# Editing a nanobody against Vairimorpha MAD1

The starting design is a 120-residue nanobody that sits against the spindle assembly checkpoint component MAD1 of Vairimorpha, mainly through its CDR2 loop. All structures and binding outcomes here are computed predictions, not measurements.

Target, possibly a single domain: MTSPLASITTDFENLKEYFIKYKKYITGILGYKIDLKDDKIILSSLYSFDSEDLLIFNINKENLELVNNSFASQFNNEIQIYLIKGGSVPAFLSAVTLNLFNQKTFT

Starting nanobody: QVQLVESGGGLVQAGGSLRLSCAASGSISDFNGVGWYRQAPGKQREVVATSIRNFLIWYADSVKGRFTISRDNDKNTVDLQMNNLKPEDTADYYCRASKLERGGGILEYWGQGTQVTVSS

Modelled complex:
């Protein structure tokens, strides 16, 4: 019979392994590696050309604000259509993915 | 169906402040985006600030740092706090709510507008 402490430790290890696996597959399916650091959510596209090509969202009292860095400024049209007019972060991120994919494929 | 009613507009001196409020007849949590647009005479309507799914906030560069959008899902209101107002902020301000339709369409709801005049 396992002790209550040994059972809790095993549950933590199982949860940790599940989270690593979950993160790997979600990154592959959605096309973005997602990190949370210093009240920022940092997205790195699998199709970006440079490790510094990041979409960054500041967390401000549970709301996000997209940082207008040099990378994000390349997508002003997608911001206008999908984020502002469409009201959809997922649609915006998909449009960025398609843009980057097309740059790599047709250049 | 959904009605949006703006209030809080008026005449204010440059450097002053105003707070606009948009009251919705339905639940604002059901919308993809709720926010504020403006239209100056002879110009096209432009986005000022929008709150997307109570999750992400977007500001036009011309108002960033001066204007603050806030929403209250319990009161069904979306407010725009406007500080350090400039004559170029003079416009009709409109509340907009949007909802994505099945099949890719966007339903838009607009208020009647409230006038903001900033005198120099």
């Amino acid at each position: 019979m396992t002790s209550p402490l040994a059972s809790i430790t095993t549950d933590f290890e199982n949860l940790k392994e599940y989270f690593i696996k979950y993160k790997k597959y979600i990154t592959g399916i959605l096309g973005y590696k997602i990190d949370l650091k210093d009240d920022k959510i940092i997205l790195s596209s699998l199709y970006s050309f440079d490790s510094e090509d990041l979409l960054i969202f500041n967390i401000n009292k549970e709301n996000l604000e997209l940082v207008n860095n040099s990378f994000a400024s390349q997508f002003n049209n997608e911001i206008q259509i999908y984020l502002i007019k469409g009201g959809s972060v997922p649609a915006f991120l998909s449009a960025v993915t398609l843009n980057l994919f097309n740059q790599k494929t047709f250049t | 169906q959904v009605q949006l009613v703006e209030s809080g507009g008026g005449l204010v001196q440059a450097g002053g402040s105003l707070r606009l409020s948009c009251a919705a007849s339905g639940s604002i949590s059901d919308f993809n985006g709720v926010g504020w647009y403006r239209q100056a005479p002879g110009k096209q309507r432009e986005v000022v600030a929008t709150s997307i799914r109570n999750f992400l906030i977007w500001y036009a560069d011309s108002v960033k740092g001066r204007f603050t959008i806030s929403r209250d899902n319990d009161k069904n209101t979306v407010d725009l706090q406007m500080n350090n107002l400039k004559p170029e902020d003079t416009a009709d301000y409109y509340c907009r709510a949007s909802k994505l339709e099945r099949g890719g369409g966007i339903l838009e709801y607009w208020g009647q507008g409230t006038q903001v005049t900033v005198s120099s």

Numbering is sequential along each chain, with no antibody scheme. The binder's residues 55 and 57 form backbone hydrogen bonds with the target strand at Leu64. Its Ile52, Leu56 and Trp58, with framework Val47, cover a hydrophobic patch on that strand and the neighbouring helices, while CDR1 and CDR3 approach target Lys85 to Gly87. Each mutant is built on and compared with the incumbent, the best design so far.

## Ile52Arg/Leu56Val

Problem: In CDR2, Ile52 rests on target Leu83 and Gly87, and Leu56 on target Phe57, Leu64, Leu83 and Val89. How do arginine and valine fare?

Solution: The predicted effect is strongly negative, and no reliable pose emerges. A charge beside the hydrophobic patch, a shorter side chain within it, or both may be responsible.

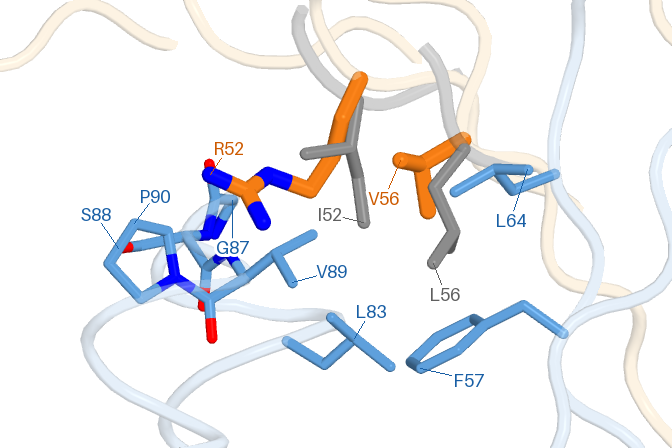
Leu56Val/Ile52Arg overlaid on the incumbent's pose near target Phe57, Leu64 and Leu83, with old side chains gray, new ones orange and target residues blue. Each close-up shows one of several predicted models, with close polar atoms joined by dashes; a bond that most other predictions lack is treated as absent in the text.

## Phe55Arg/Leu56His

Problem: The binder's Phe55 lies against target Leu64 and Val89, beside Leu56 in the patch. What if both become polar?

Solution: This mutant is a far poorer predicted binder and cannot be placed with confidence. Polar groups probably lose water here without finding partners.

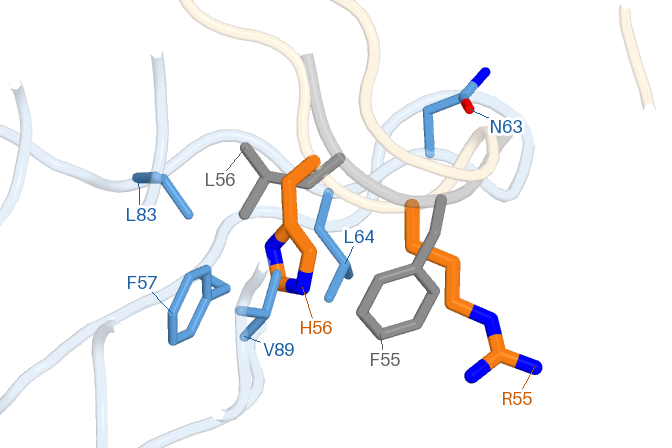
Leu56His/Phe55Arg overlaid on the incumbent's pose near target Phe57, Leu64 and Val89.

## Phe55Leu

Problem: What happens if leucine alone replaces the ring touching target Leu64 and Val89?

Solution: The edit is predicted to be helpful, and the mutant becomes the incumbent. Leu55 keeps the backbone bond and side-chain contact with Leu64 but leaves Val89. The contacts alone do not explain the gain.

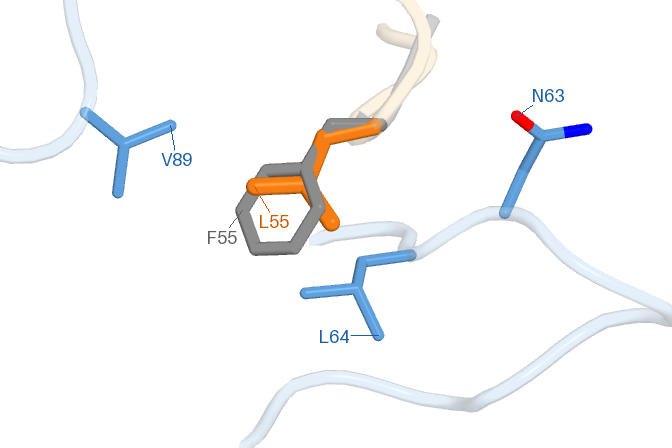
Phe55Leu beside target Asn63, Leu64 and Val89.

## Arg53Lys/Leu56Gly/Glu108Gly

Problem: Arg53 in CDR2 grazes target Gly87, Glu108 in CDR3 grazes target Lys85, and Leu56 fills the patch. What do lysine at 53 and the glycines do?

Solution: They are predicted to destabilize the complex severely, leaving its arrangement uncertain. Removing the Leu56 side chain is the likeliest cause, though it is not tested alone.

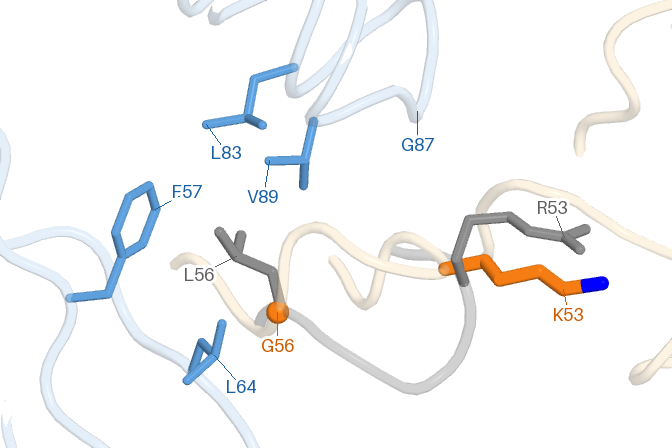
Leu56Gly/Arg53Lys overlaid on the incumbent's pose near target Phe57, Leu64 and Gly87.

## Asn54Leu/Leu56Asn

Problem: In CDR2, Asn54 brushes target Asn63, while Leu56 meets target Phe57, Leu64 and Val89. Can the two residue types trade places?

Solution: The swap is predicted to be very harmful, with no dependable pose. An amide probably suits the patch poorly, and a peripheral leucine does not compensate.

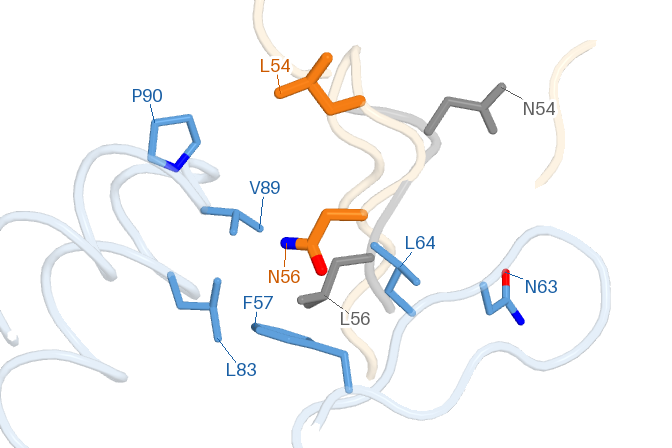
Leu56Asn/Asn54Leu near target Phe57, Asn63 and Leu64.

## Ile52Gln/Leu55Tyr/Tyr59Lys

Problem: Ile52 touches target Leu83 and Gly87, Leu55 touches target Leu64, and Tyr59, also in CDR2, leans on target Glu65. How does a more polar set fare?

Solution: Predicted binding is far poorer, and the pose is unresolved. Lysine could in principle pair with Glu65, but lost hydrophobic contact may outweigh that.

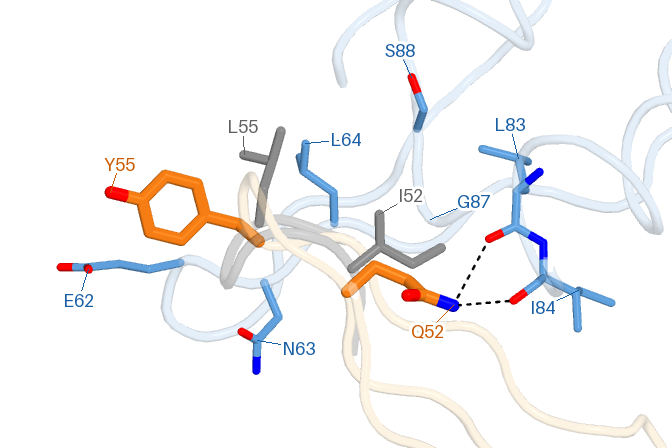
Ile52Gln/Leu55Tyr near target Leu64, Leu83 and Gly87.

## Leu56Trp/Ile57His

Problem: Next to Leu56 in the patch, the binder's Ile57 touches target Asn63 and bonds to the Leu64 backbone. What do rings at both positions do?

Solution: Their predicted effect is sharply negative, and no trustworthy complex forms. Tryptophan may be too bulky, or histidine may disturb the strand pairing.

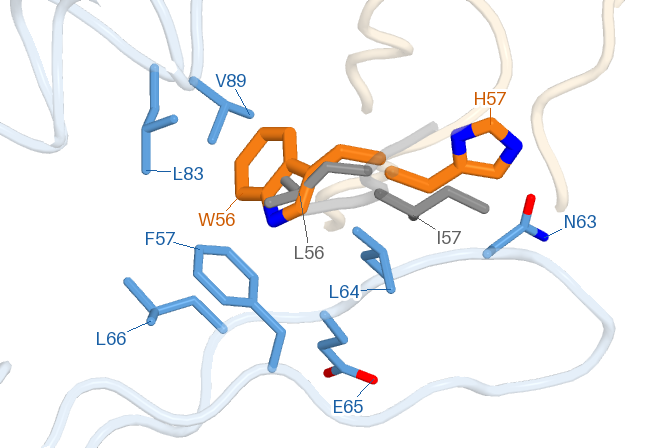
Leu56Trp/Ile57His near target Phe57, Asn63 and Leu64.

## Gly33Thr/Leu55Phe

Problem: Gly33 in CDR1 has no steady target contact, and Leu55 sits on target Leu64. What follows from adding threonine and restoring phenylalanine?

Solution: The pair is predicted to be harmless but no advance, so the incumbent stays. Thr33 skims target Gly87, and Phe55 regains Val89 and adds a hydrogen bond to Asn63. The binder's Asn32 trades its packing for hydrogen bonds to the Gly86 and Gly87 backbone. These CDR1 changes may offset the return to phenylalanine.

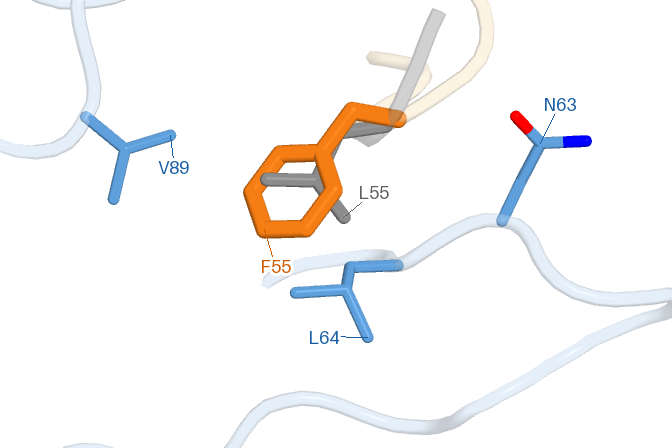
Leu55Phe beside target Asn63, Leu64 and Val89.

## Leu55Val/Ser98Thr

Problem: Leu55 contacts target Leu64, and Ser98 in CDR3 lightly touches target Lys85. How do beta-branched replacements compare?

Solution: The mutant is a poorer predicted binder. Its contacts are essentially unchanged and do not explain why, though branching next to the backbone may fit less comfortably at either site.

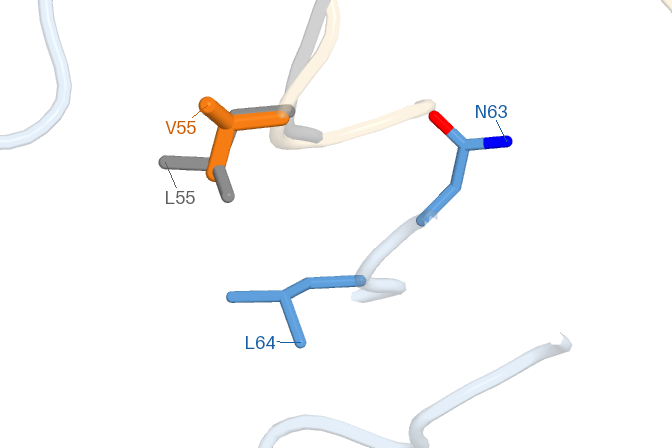
Leu55Val beside target Asn63 and Leu64.

## Asn32His/Leu55Ile/Trp58Ile

Problem: Asn32 in CDR1 rests on target Gly87, Leu55 on target Leu64, and Trp58 on target Ile79 and Ile84. What do histidine and the isoleucines bring?

Solution: Together they are predicted to destabilize the complex. His32 only grazes Gly87, Ile55 keeps its contacts, and Leu56 gains target Glu65. Ile58 touches Leu83 and Ile84 but misses Ile79, so reduced coverage of the helix may contribute.

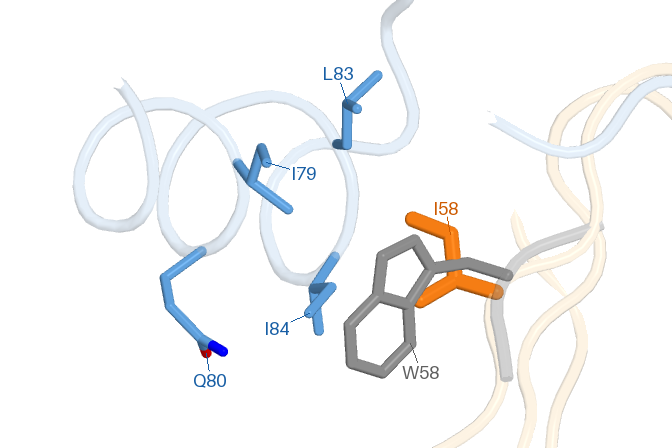
Trp58Ile against target Ile79, Leu83 and Ile84.

## Ile57Tyr/Trp58Ile/Glu108Arg

Problem: Ile57 lies along target Asn63 and Leu64, Trp58 covers target Ile79 and Ile84, and Glu108 is near target Lys85. What if all three change?

Solution: The predicted effect is heavily negative, with no credible pose. Losing the tryptophan, crowding the strand and placing arginine near lysine are all plausible causes.

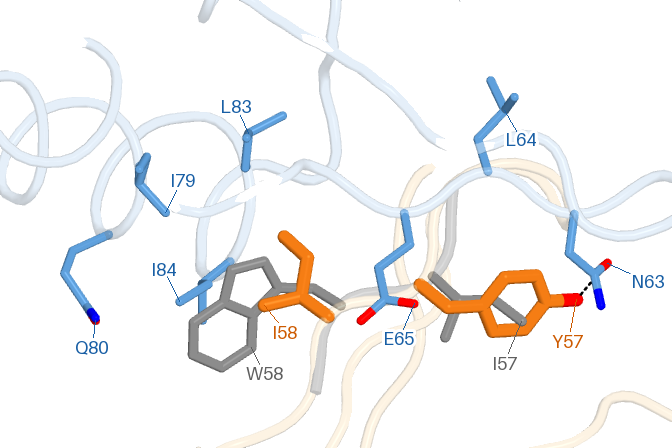
Ile57Tyr/Trp58Ile near target Asn63, Ile79 and Ile84.

## Gly33Ala/Ile106Glu

Problem: Gly33 makes no lasting contact, and Ile106 in CDR3 skims target Lys85 and Gly86. How do alanine and glutamate fare?

Solution: This is a better predicted binder and the new incumbent. Ala33 brushes target Ile84 and Gly87, the binder's Thr50 meets Ile84, and Asn32 bonds to the Gly86 backbone. Glu106 remains peripheral. The methyl group may settle CDR1, or the acid may favor nearby Lys85.

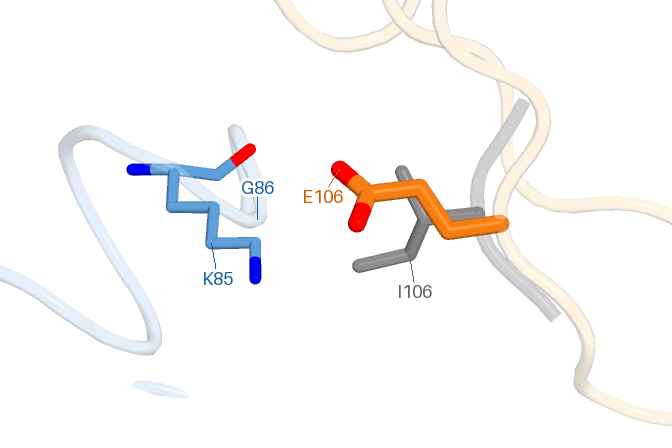
Ile106Glu beside target Lys85 and Gly86.

## Ile52Thr/Leu56Met/Ile57Asn

Problem: Ile52 touches target Leu83 and Gly87, Leu56 occupies the patch, and Ile57 flanks target Asn63. Do threonine, methionine and asparagine suit these places?

Solution: The combination is predicted to be very harmful. Met56 extends to target Glu65 and Leu66, Asn57 keeps its contacts, and Asn54 gains Val89. However, Thr52 loses Leu83, Leu55 loses its packing against Leu64, and Asn32 loses its hydrogen bond. Wider reach apparently cannot replace a close hydrophobic fit.

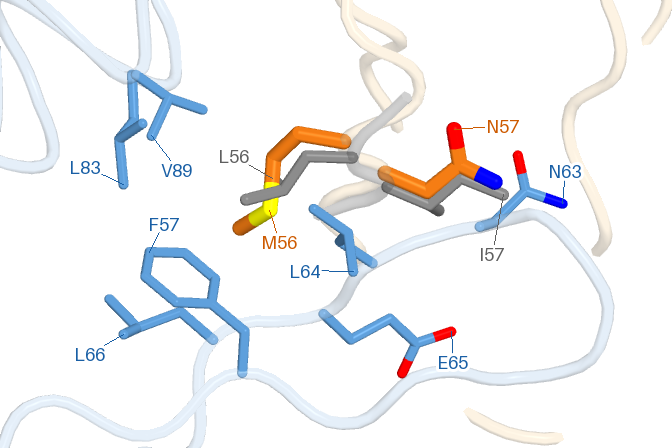
Leu56Met/Ile57Asn near target Phe57, Asn63, Leu64 and Leu66.

## Phe31Leu/Ile57Leu/Glu106Leu

Problem: Phe31 in CDR1 has no steady contact, Ile57 adjoins target Asn63 and Leu64, and Glu106 grazes target Lys85 and Gly86. What does leucine at each do?

Solution: The edits are predicted to stabilize the complex and are carried forward. Leu31 stays clear of the target, Leu57 preserves the strand contacts, and Leu106 settles against Gly86. That packing may help, although the Asn32 hydrogen bond and Thr50 contact disappear. Evidently position 106 need not be acidic.

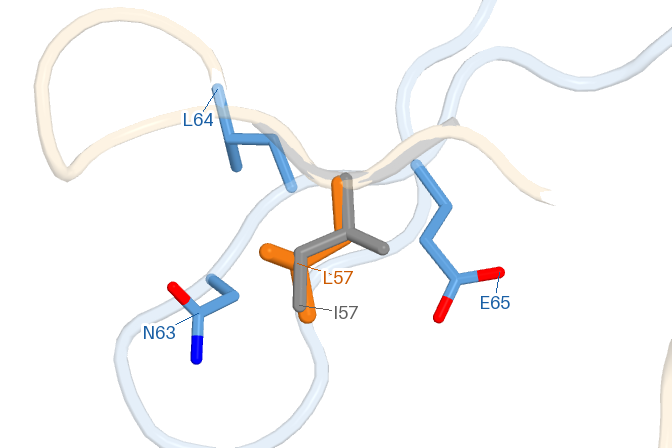
Ile57Leu beside target Asn63, Leu64 and Glu65.

## Ala33Asp

Problem: Ala33 lightly touches target Ile84 and Gly87. What does an acid do here?

Solution: This single edit is predicted to destabilize the complex greatly. Asp33 presses on Gly87 and Asn32 bonds to the Gly86 and Gly87 backbone, but Ser98 loses its hydrogen bond to the Lys85 backbone. A charge near Ile84 and backbone carbonyls is probably costly, since neutral threonine and alanine were accommodated.

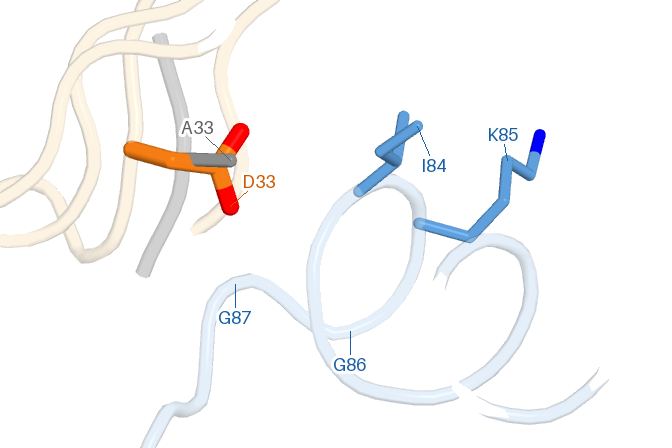
Ala33Asp beside target Ile84, Lys85, Gly86 and Gly87.

## Tyr59Val/Ser98Thr

Problem: Tyr59 leans on target Glu65, and Ser98 bonds to the target's Lys85 backbone. Can valine and threonine stand in?

Solution: The predicted effect is negative. Val59 has no steady contact, and Thr98 merely brushes Lys85 without the hydrogen bond. Either loss could account for the decline.

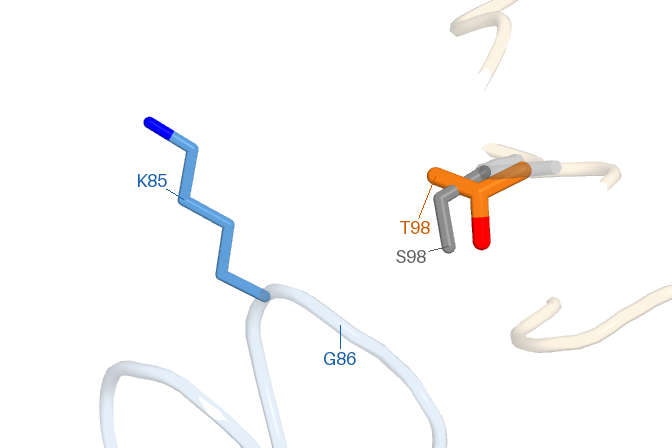
Ser98Thr beside target Lys85 and Gly86.

## Asn54Gly

Problem: The binder's Asn54 just reaches target Asn63. What happens without its side chain?

Solution: The edit is predicted to be harmless, with no clear gain, and the incumbent stays. Gly54 still grazes Asn63, suggesting that the amide contributes little.

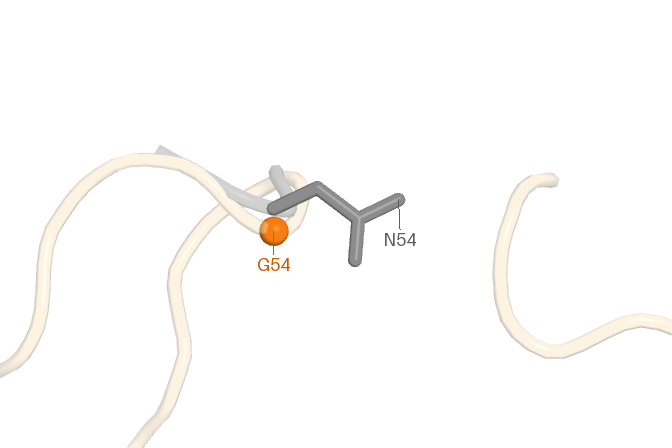
Asn54Gly, with no target residue close enough to be drawn.

## What the predictions favor

The best design carries Phe31Leu/Gly33Ala/Phe55Leu/Ile57Leu/Ile106Leu. It is a far better predicted binder than the start, with a confidently modelled interface.

Final nanobody: QVQLVESGGGLVQAGGSLRLSCAASGSISDLNAVGWYRQAPGKQREVVATSIRNLLLWYADSVKGRFTISRDNDKNTVDLQMNNLKPEDTADYYCRASKLERGGGLLEYWGQGTQVTVSS

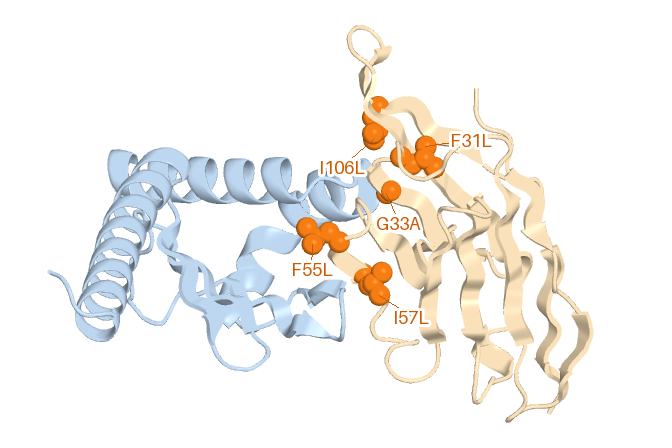
The final complex, with the target pale blue, the binder pale orange and side chains that differ from the start as orange spheres.

The predictions favor a hydrophobic CDR2 whose residues 55 and 57, both leucine in the best design, pair with the backbone of target Leu64. They favor keeping Leu56 against target Phe57, Leu64, Leu83 and Val89, Ile52 against Leu83, Trp58 across Ile79 and Ile84, and Tyr59 on Glu65. Every mutant altering binder position 52 or 56 fares far worse, though none changes either alone.

Around target Lys85 to Gly87, the favored arrangement has a small neutral residue at binder position 33, Arg96 and Ser98 bonding to the Lys85 backbone, and Leu106 against Gly86. Position 54 can do without its side chain. The predictions argue against aspartate at 33 and, less directly, against polar groups or large size changes in the hydrophobic patch and beta-branching at 55 or 98. Extra contacts or hydrogen bonds alone do not ensure better predicted binding.